Q: How does a small helical binder get a grip on a mostly helical surface where greasy side chains lie among charged and polar ones? The target is a DUF892 family protein, and the binder is an 81-residue minibinder.

Target sequence: MKTANEIFFYELAAMQDLEHQARSILGLLIGTRIQDSTLKRIIEDMAHASERHSDRIDACLRHLGTAPLQTRSAPIRGVQDDFQVFLRTPHNDAVRDLYALNAAQRITKLAIAGYEHLTDWATTIAAVTCTQCLLKNLIEKTETSQQLRKLNQTLSEQLLATTT

Starting binder: MRIRSRSDARDFVDGEGRDAYDEEYDRLEERRGEDMAGIYELAFRAAFRVFNSDDLSDDEKDDALDEIIDVSNDFYDLAYN

Computed backbone of the complex, before any changes:
């Protein structure tokens, strides 16, 4: 890679891979029989959002007239690995919900960092249509992050109440 | 300063309202944290790039600004509700 456009295309493809892996991990979380109905709804919404966000990335790629090759995001694989390690340990339902919530939070923060970086690159290379799509994705991820933060307070308080 | 209209975006690009922009950035950072203030900043940087583009016609600039205004309105609903 030698140009700003080539770097941007590479990073945009990496972000799309991140969204594909995020959707897969969110499916794993749903499959662990989440007990809290609000957490389940948020995680299901996150999976739909990841698909929508990938579609906006596809639109950016088509607008630029490129079909980038497969790129792999390594950091998000660690989220899956850590959660699977947790599942092998003894735990109750409330603790499992908090770990699923933590995994969802980590996915969201990785996406936010990616979209902030990509939006900066898009503004630098004057890719205006991409900038708009990336900002919409970033806003929606930030909404999810705030929902998860509020729910974490609620679920943590509930766990403490059951142990007193 | 919010980007609620093409006039708001033009005022920012022309250097007008910089003090109002700085005050709003600081308010957002204090209330909602650096991540939210950063989104506010990125929307303004996007508007700046549109107005200064040599590659967009006036009509294309108008269309791009309409999209940025829509995103900014969604952001303000998130930030203040």
């Amino acid at each position: 890679m030698k140009t700003a456009n080539e770097i941007f295309f590479y990073e945009l493809a990496a972000m799309q891979d991140l969204e594909h892996q995020a959707r897969s991990i969110l499916g794993l979380l749903i499959g662990t029989r989440i007990q809290d109905s609000t957490l389940k709804r948020i995680i299901e919404d996150m999976a739909h959002a990841s698909e929508r966000h990938s579609d906006r990335i596809d639109a950016c790629l088509r607008h630029l007239g490129t079909a980038p090759l497969q790129t792999r995001s390594a950091p998000i694989r660690g989220v899956q690995d850590d959660f699977q390690v947790f599942l092998r340990t003894p735990h109750n339902d409330a603790v499992r919900d908090l770990y699923a919530l933590n995994a969802a939070q980590r996915i969201t923060k990785l996406a936010i960092a990616g979209y902030e970086h990509l939006t900066d690159w898009a503004t630098t290379i004057a890719a205006v249509t991409c900038t708009q799509c990336l900002l919409k994705n970033l806003i929606e991820k930030t909404e999810t992050s705030q929902q998860l933060r509020k729910l974490n307070q609620t679920l943590s308080e509930q766990l403490l109440a059951t142990t007193t | 300063m919010r980007i609620r209209s093409r006039s708001d975006a033009r005022d920012f690009v022309d250097g007008e309202g910089r003090d109002a922009y700085d005050e709003e950035y600081d308010r957002l950072e204090e209330r909602r944290g650096e991540d939210m203030a950063g989104i506010y900043e990125l929307a303004f940087r996007a508007a700046f790039r549109v107005f200064n583009s040599d590659d967009l016609s006036d009509d294309e600039k108008d269309d791009a600004l309409d999209e940025i205004i829509d995103v900014s309105n969604d952001f303000y609903d998130l930030a203040y509700n």

A: It has to cover nonpolar surface while finding partners for the polar groups it takes out of water. Every structure and binding effect here comes from computation, not experiment. The starting binder has no reliably predicted placement on the target. Each trial changes the best design so far, the incumbent, and is compared with it.

Q: What does R45K do, in the binder's helix 3?

A: Predicted affinity is about the same. The lysine forms a salt bridge with target D120 and rests against target T123, but these contacts bring no clear advantage, so the swap is not kept.

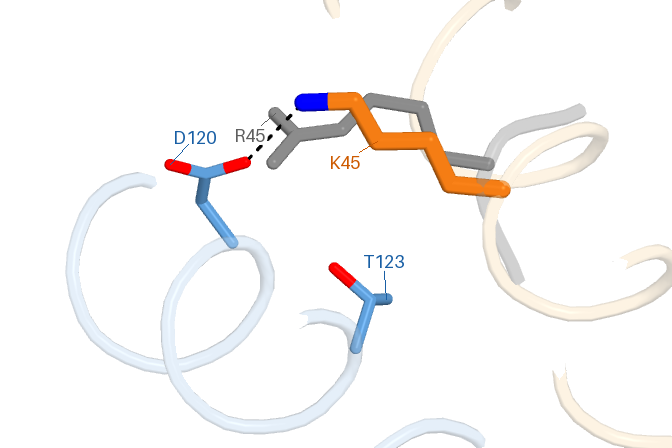
R45K is shown with the old side chain in gray, the new one in orange, and target D120 and T123 in blue. The close-ups each come from a single predicted structure, whose polar contacts are dashed; the text goes by what most predictions agree on, which may be fewer bonds.

Q: And R32W, in helix 2?

A: Predicted affinity is lower. A flexible positive side chain becomes a bulky aromatic one, but neither version docks convincingly, so no contact explains the loss.

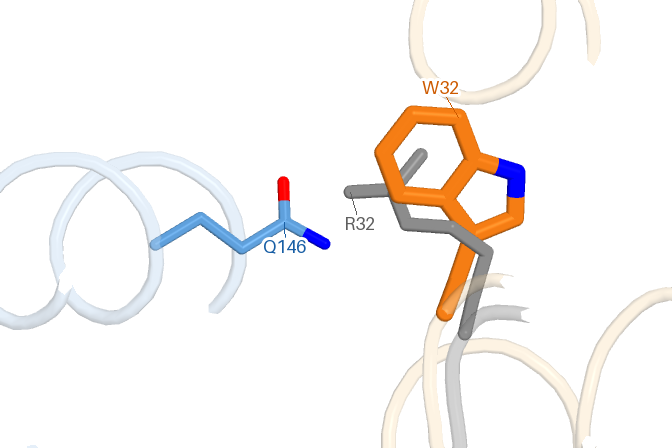
Binder swap R32W appears with target Q146.

Q: What about A64F/F75A, both in helix 4?

A: The pair lowers predicted affinity. One position gains a ring and the other loses one. The binder's placement stays uncertain, and neither swap can be blamed alone.

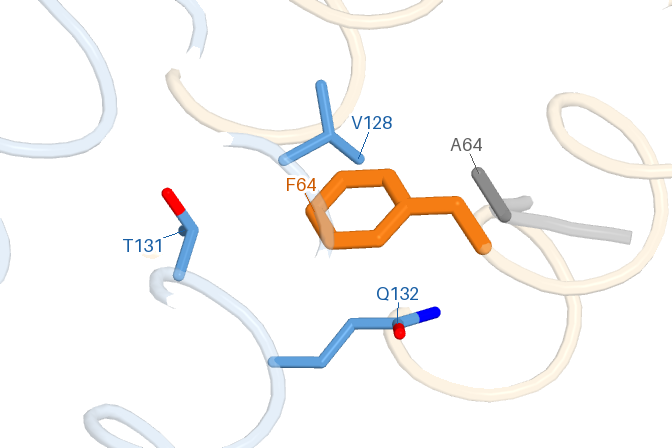
Binder swap A64F is drawn with target V128, T131 and Q132.

Q: How does D35M/E67K fare?

A: It comes out lower in predicted affinity. Helices 3 and 4 each lose an acid, making the binder less negative, but there is no trustworthy complex to interpret. The starting design remains the incumbent.

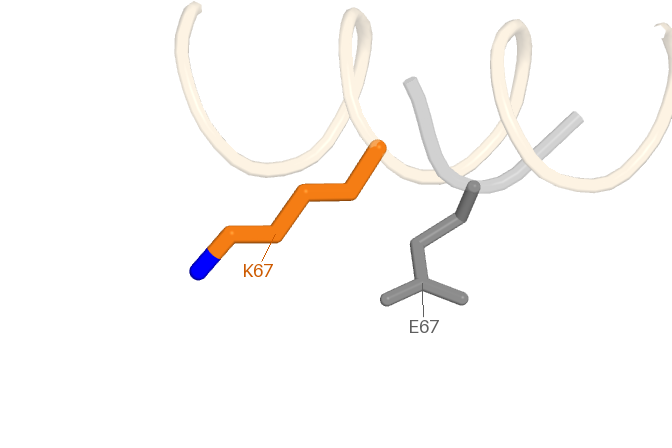
E67K is shown with the old binder laid onto the new pose and no target residue near enough to draw.

Q: What happens with R49N, in helix 3?

A: Predicted affinity is far higher, and this becomes the incumbent. The binder now has a defined placement, with N49 hydrogen bonding to the backbone of target T123 and packing against target A126, a loop residue. A short, neutral amide plausibly suits this close approach to the backbone better than a long, charged arginine.

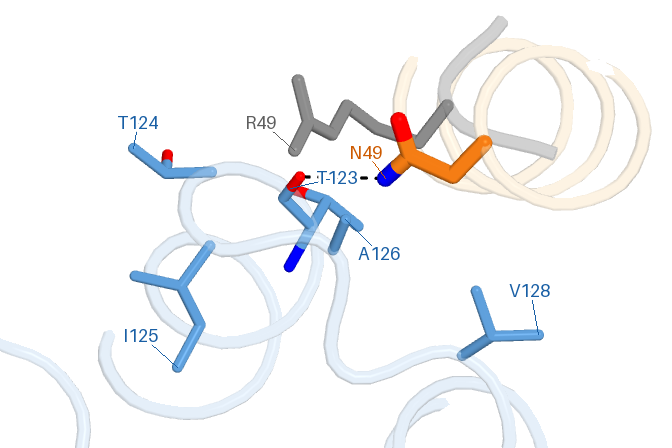
Binder swap R49N is shown with target T123, T124, I125, A126 and V128.

Q: With N49 in place, what does A43Y/V71E do?

A: It lowers predicted affinity. In helix 3, Y43 packs against target L135, which alanine only grazes. In helix 4, E71 makes a salt bridge with target K136 and still packs there, but loses valine's contacts with target L135 and I139. Elsewhere, binder R45 and A64 gain hydrogen bonds and F75 gains packing. Putting a charge beside a nonpolar patch may outweigh all this, though the tyrosine could also be responsible.

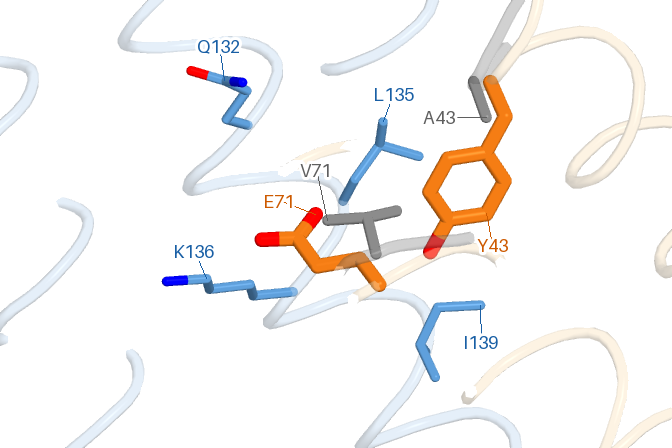
Binder swaps A43Y/V71E appear with target Q132, L135, K136 and I139.

Q: And F75S, in helix 4?

A: Modelled affinity is lower. Phenylalanine and serine both just brush target I139, but binder V71 loses its packing against target K136. The ring may help hold helix 4 in position.

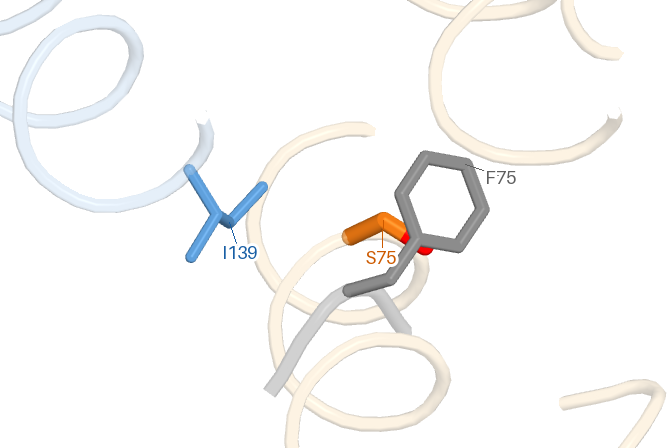
Binder swap F75S is drawn with target I139.

Q: What about F75W?

A: Predicted affinity is lower here too, although tryptophan packs against target I139 more fully than phenylalanine does. With a smaller and a larger side chain both losing, the position seems to favor phenylalanine's particular size and shape.

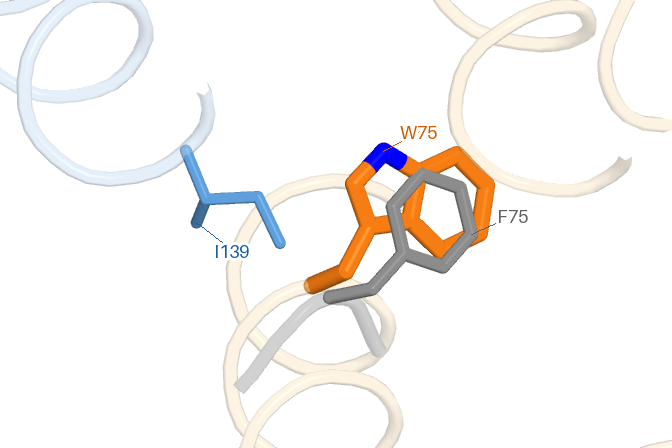
Binder swap F75W is drawn with target I139.

Q: What comes of A64T, in helix 4?

A: Predicted affinity hardly moves. Alanine lightly touches target Q132, and threonine skims both that residue and target V128. Binder E67 gains a hydrogen bond to Q132, but the incumbent stands.

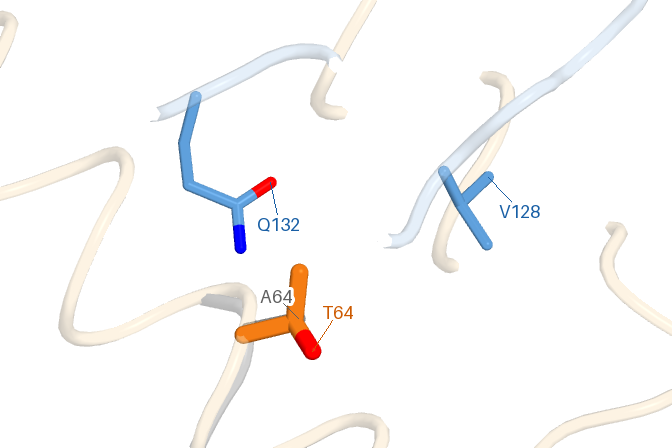
Binder swap A64T appears with target V128 and Q132.

Q: How does R32K/D74N compare?

A: It is about level in predicted affinity. In helix 2, lysine gives up arginine's faint contact with target Q146. In helix 4, asparagine grazes target I139 just as aspartate does. Both positions look peripheral, and neither swap is kept.

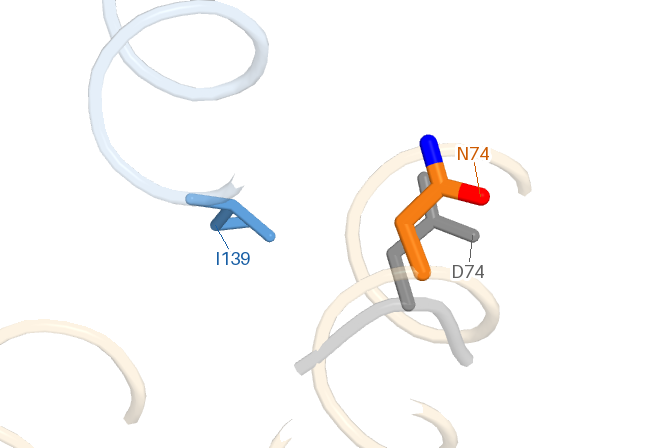
Binder swap D74N is shown with target I139.

Q: What does L42F do, in helix 3?

A: Predicted affinity is lower. Leucine packs against target T119 and L135, while phenylalanine also reaches target E116 and L138, and the binder shifts. Binder R32 and D35 gain salt bridges to target E143 and K109 respectively, but binder R45 loses its hydrogen bond and packing with target T123. The ring may be too bulky here, levering the binder out of a better fit despite the added contacts.

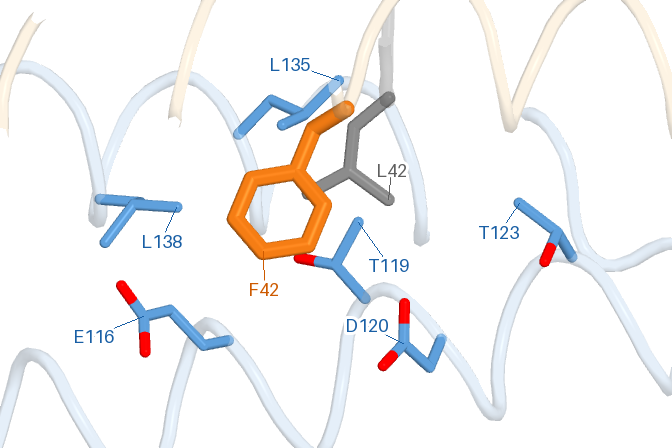
Binder swap L42F is shown with target E116, T119, D120, T123, L135 and L138.

Q: And D74A, in helix 4?

A: Expected affinity is essentially unchanged, so D74 stays. Alanine keeps the same glancing contact with target I139, and the backbone of binder A64 gains a hydrogen bond to target Q132. Together with the asparagine variant, this suggests that the charge at position 74 matters little.

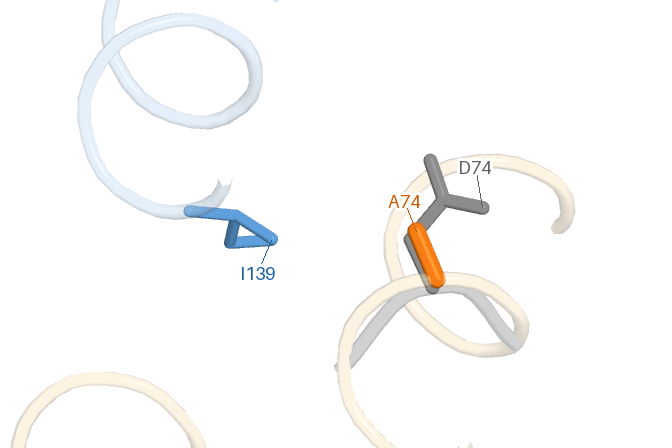
Binder swap D74A appears with target I139.

Q: What about D35E, in helix 3?

A: Predicted affinity stays much the same, and the incumbent holds. Aspartate sits near another negative charge, target E116. The longer glutamate adds packing against that residue, but presumably leaves the repulsion in place.

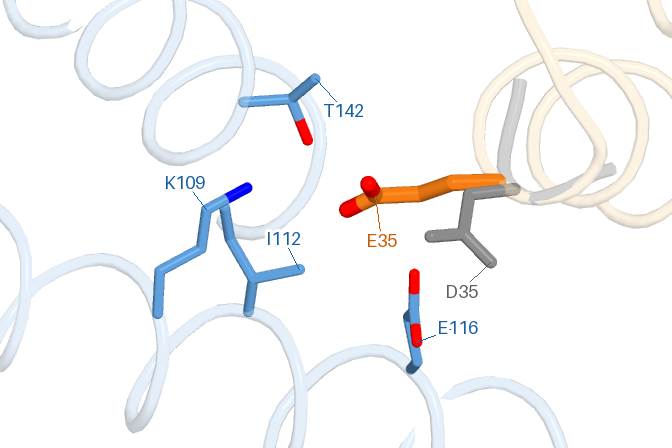
Binder swap D35E is drawn with target K109, I112, E116 and T142.

Q: How does E29R/V71M fare?

A: Predicted affinity is higher, and both swaps join the incumbent. Position 29, in helix 2, has no lasting target contact before or after. In helix 4, M71 keeps valine's packing against target L135 and K136 and trades target I139 for Q132. Binder R45 gains a hydrogen bond to the backbone of target D120, and binder E67 gains one to Q132, while binder L42 loses its packing on L135. Methionine is flexible and, unlike the earlier glutamate, nonpolar, which may suit this patch. No trial separates its effect from the charge reversal at position 29, however.

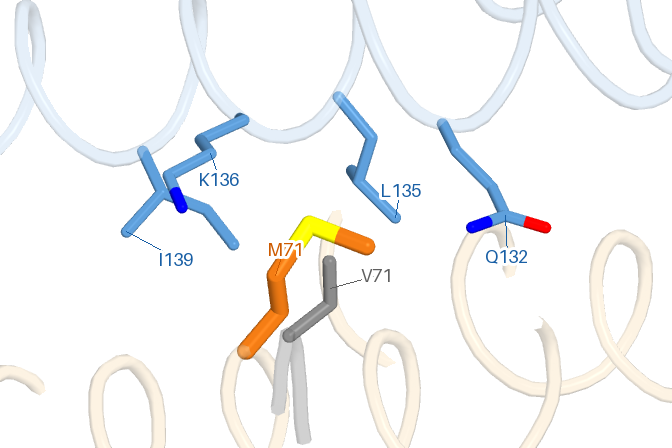
Binder swap V71M is shown with target Q132, L135, K136 and I139.

Q: What happens with G17S, in helix 2?

A: It gives higher predicted affinity and is kept. Neither residue makes a persistent contact with the target, so the interface does not explain the gain. Replacing a very flexible glycine might steady the helix.

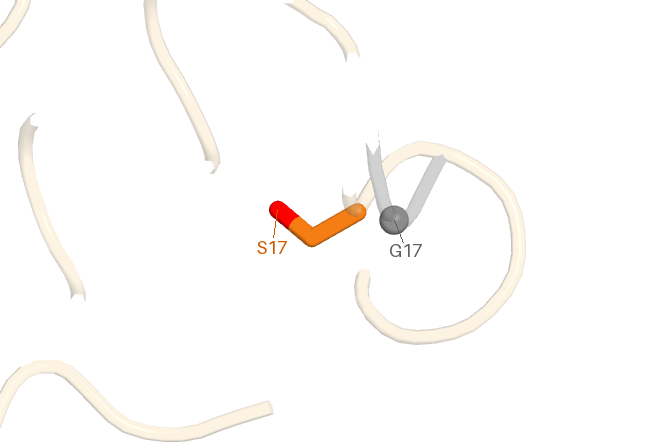
Binder swap G17S is shown with no target residue close enough to draw.

Q: Which design is best overall?

A: The one carrying G17S/E29R/R49N/V71M. Its predicted affinity is far higher than that of the start, and its interface is modelled with confidence.

Final binder: MRIRSRSDARDFVDGESRDAYDEEYDRLRERRGEDMAGIYELAFRAAFNVFNSDDLSDDEKDDALDEIIDMSNDFYDLAYN

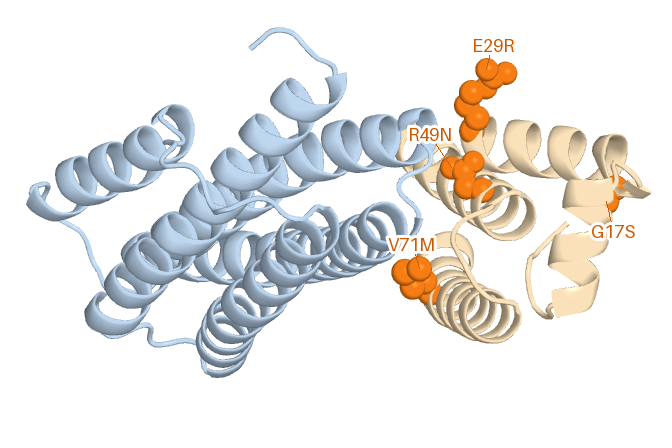
The whole final complex shows the target in pale blue, the binder in pale orange, and the side chains changed by G17S/E29R/R49N/V71M as orange spheres.

Q: So what does this target want from a binder?

A: The predictions favor two helices that combine polar anchors with well-sized nonpolar side chains. On binder helix 3, the clearest preference is asparagine over arginine at position 49, where the short amide meets the backbone of target T123. Binder R45 supplies a positive charge for target D120 and hydrogen bonds to target T123 and T124. Aliphatic side chains extend this face, with binder I39 against target L138, I139 and T142, and binder L42 against target T119. In the following loop, binder L56 covers target V128.

On helix 4, the backbone of binder A64 and the acidic E67 hydrogen bond to target Q132, while binder I68 packs against it. A nonpolar run follows, with M71 on target Q132, L135 and K136, F75 on target I139, and L78 on target T142, E143 and Q146. Binder I39, L56, I68 and L78 are never varied, so their roles rest on the modelled structure alone.

The predictions argue against phenylalanine at binder position 42, serine or tryptophan at 75 and, less certainly, an acid at 71. Binder D35 remains near the like charge of target E116, which a longer acid does not resolve. Serine is favored over glycine at binder position 17 even without a steady target contact, and at the interface a side chain's fit appears to count for more than added bulk.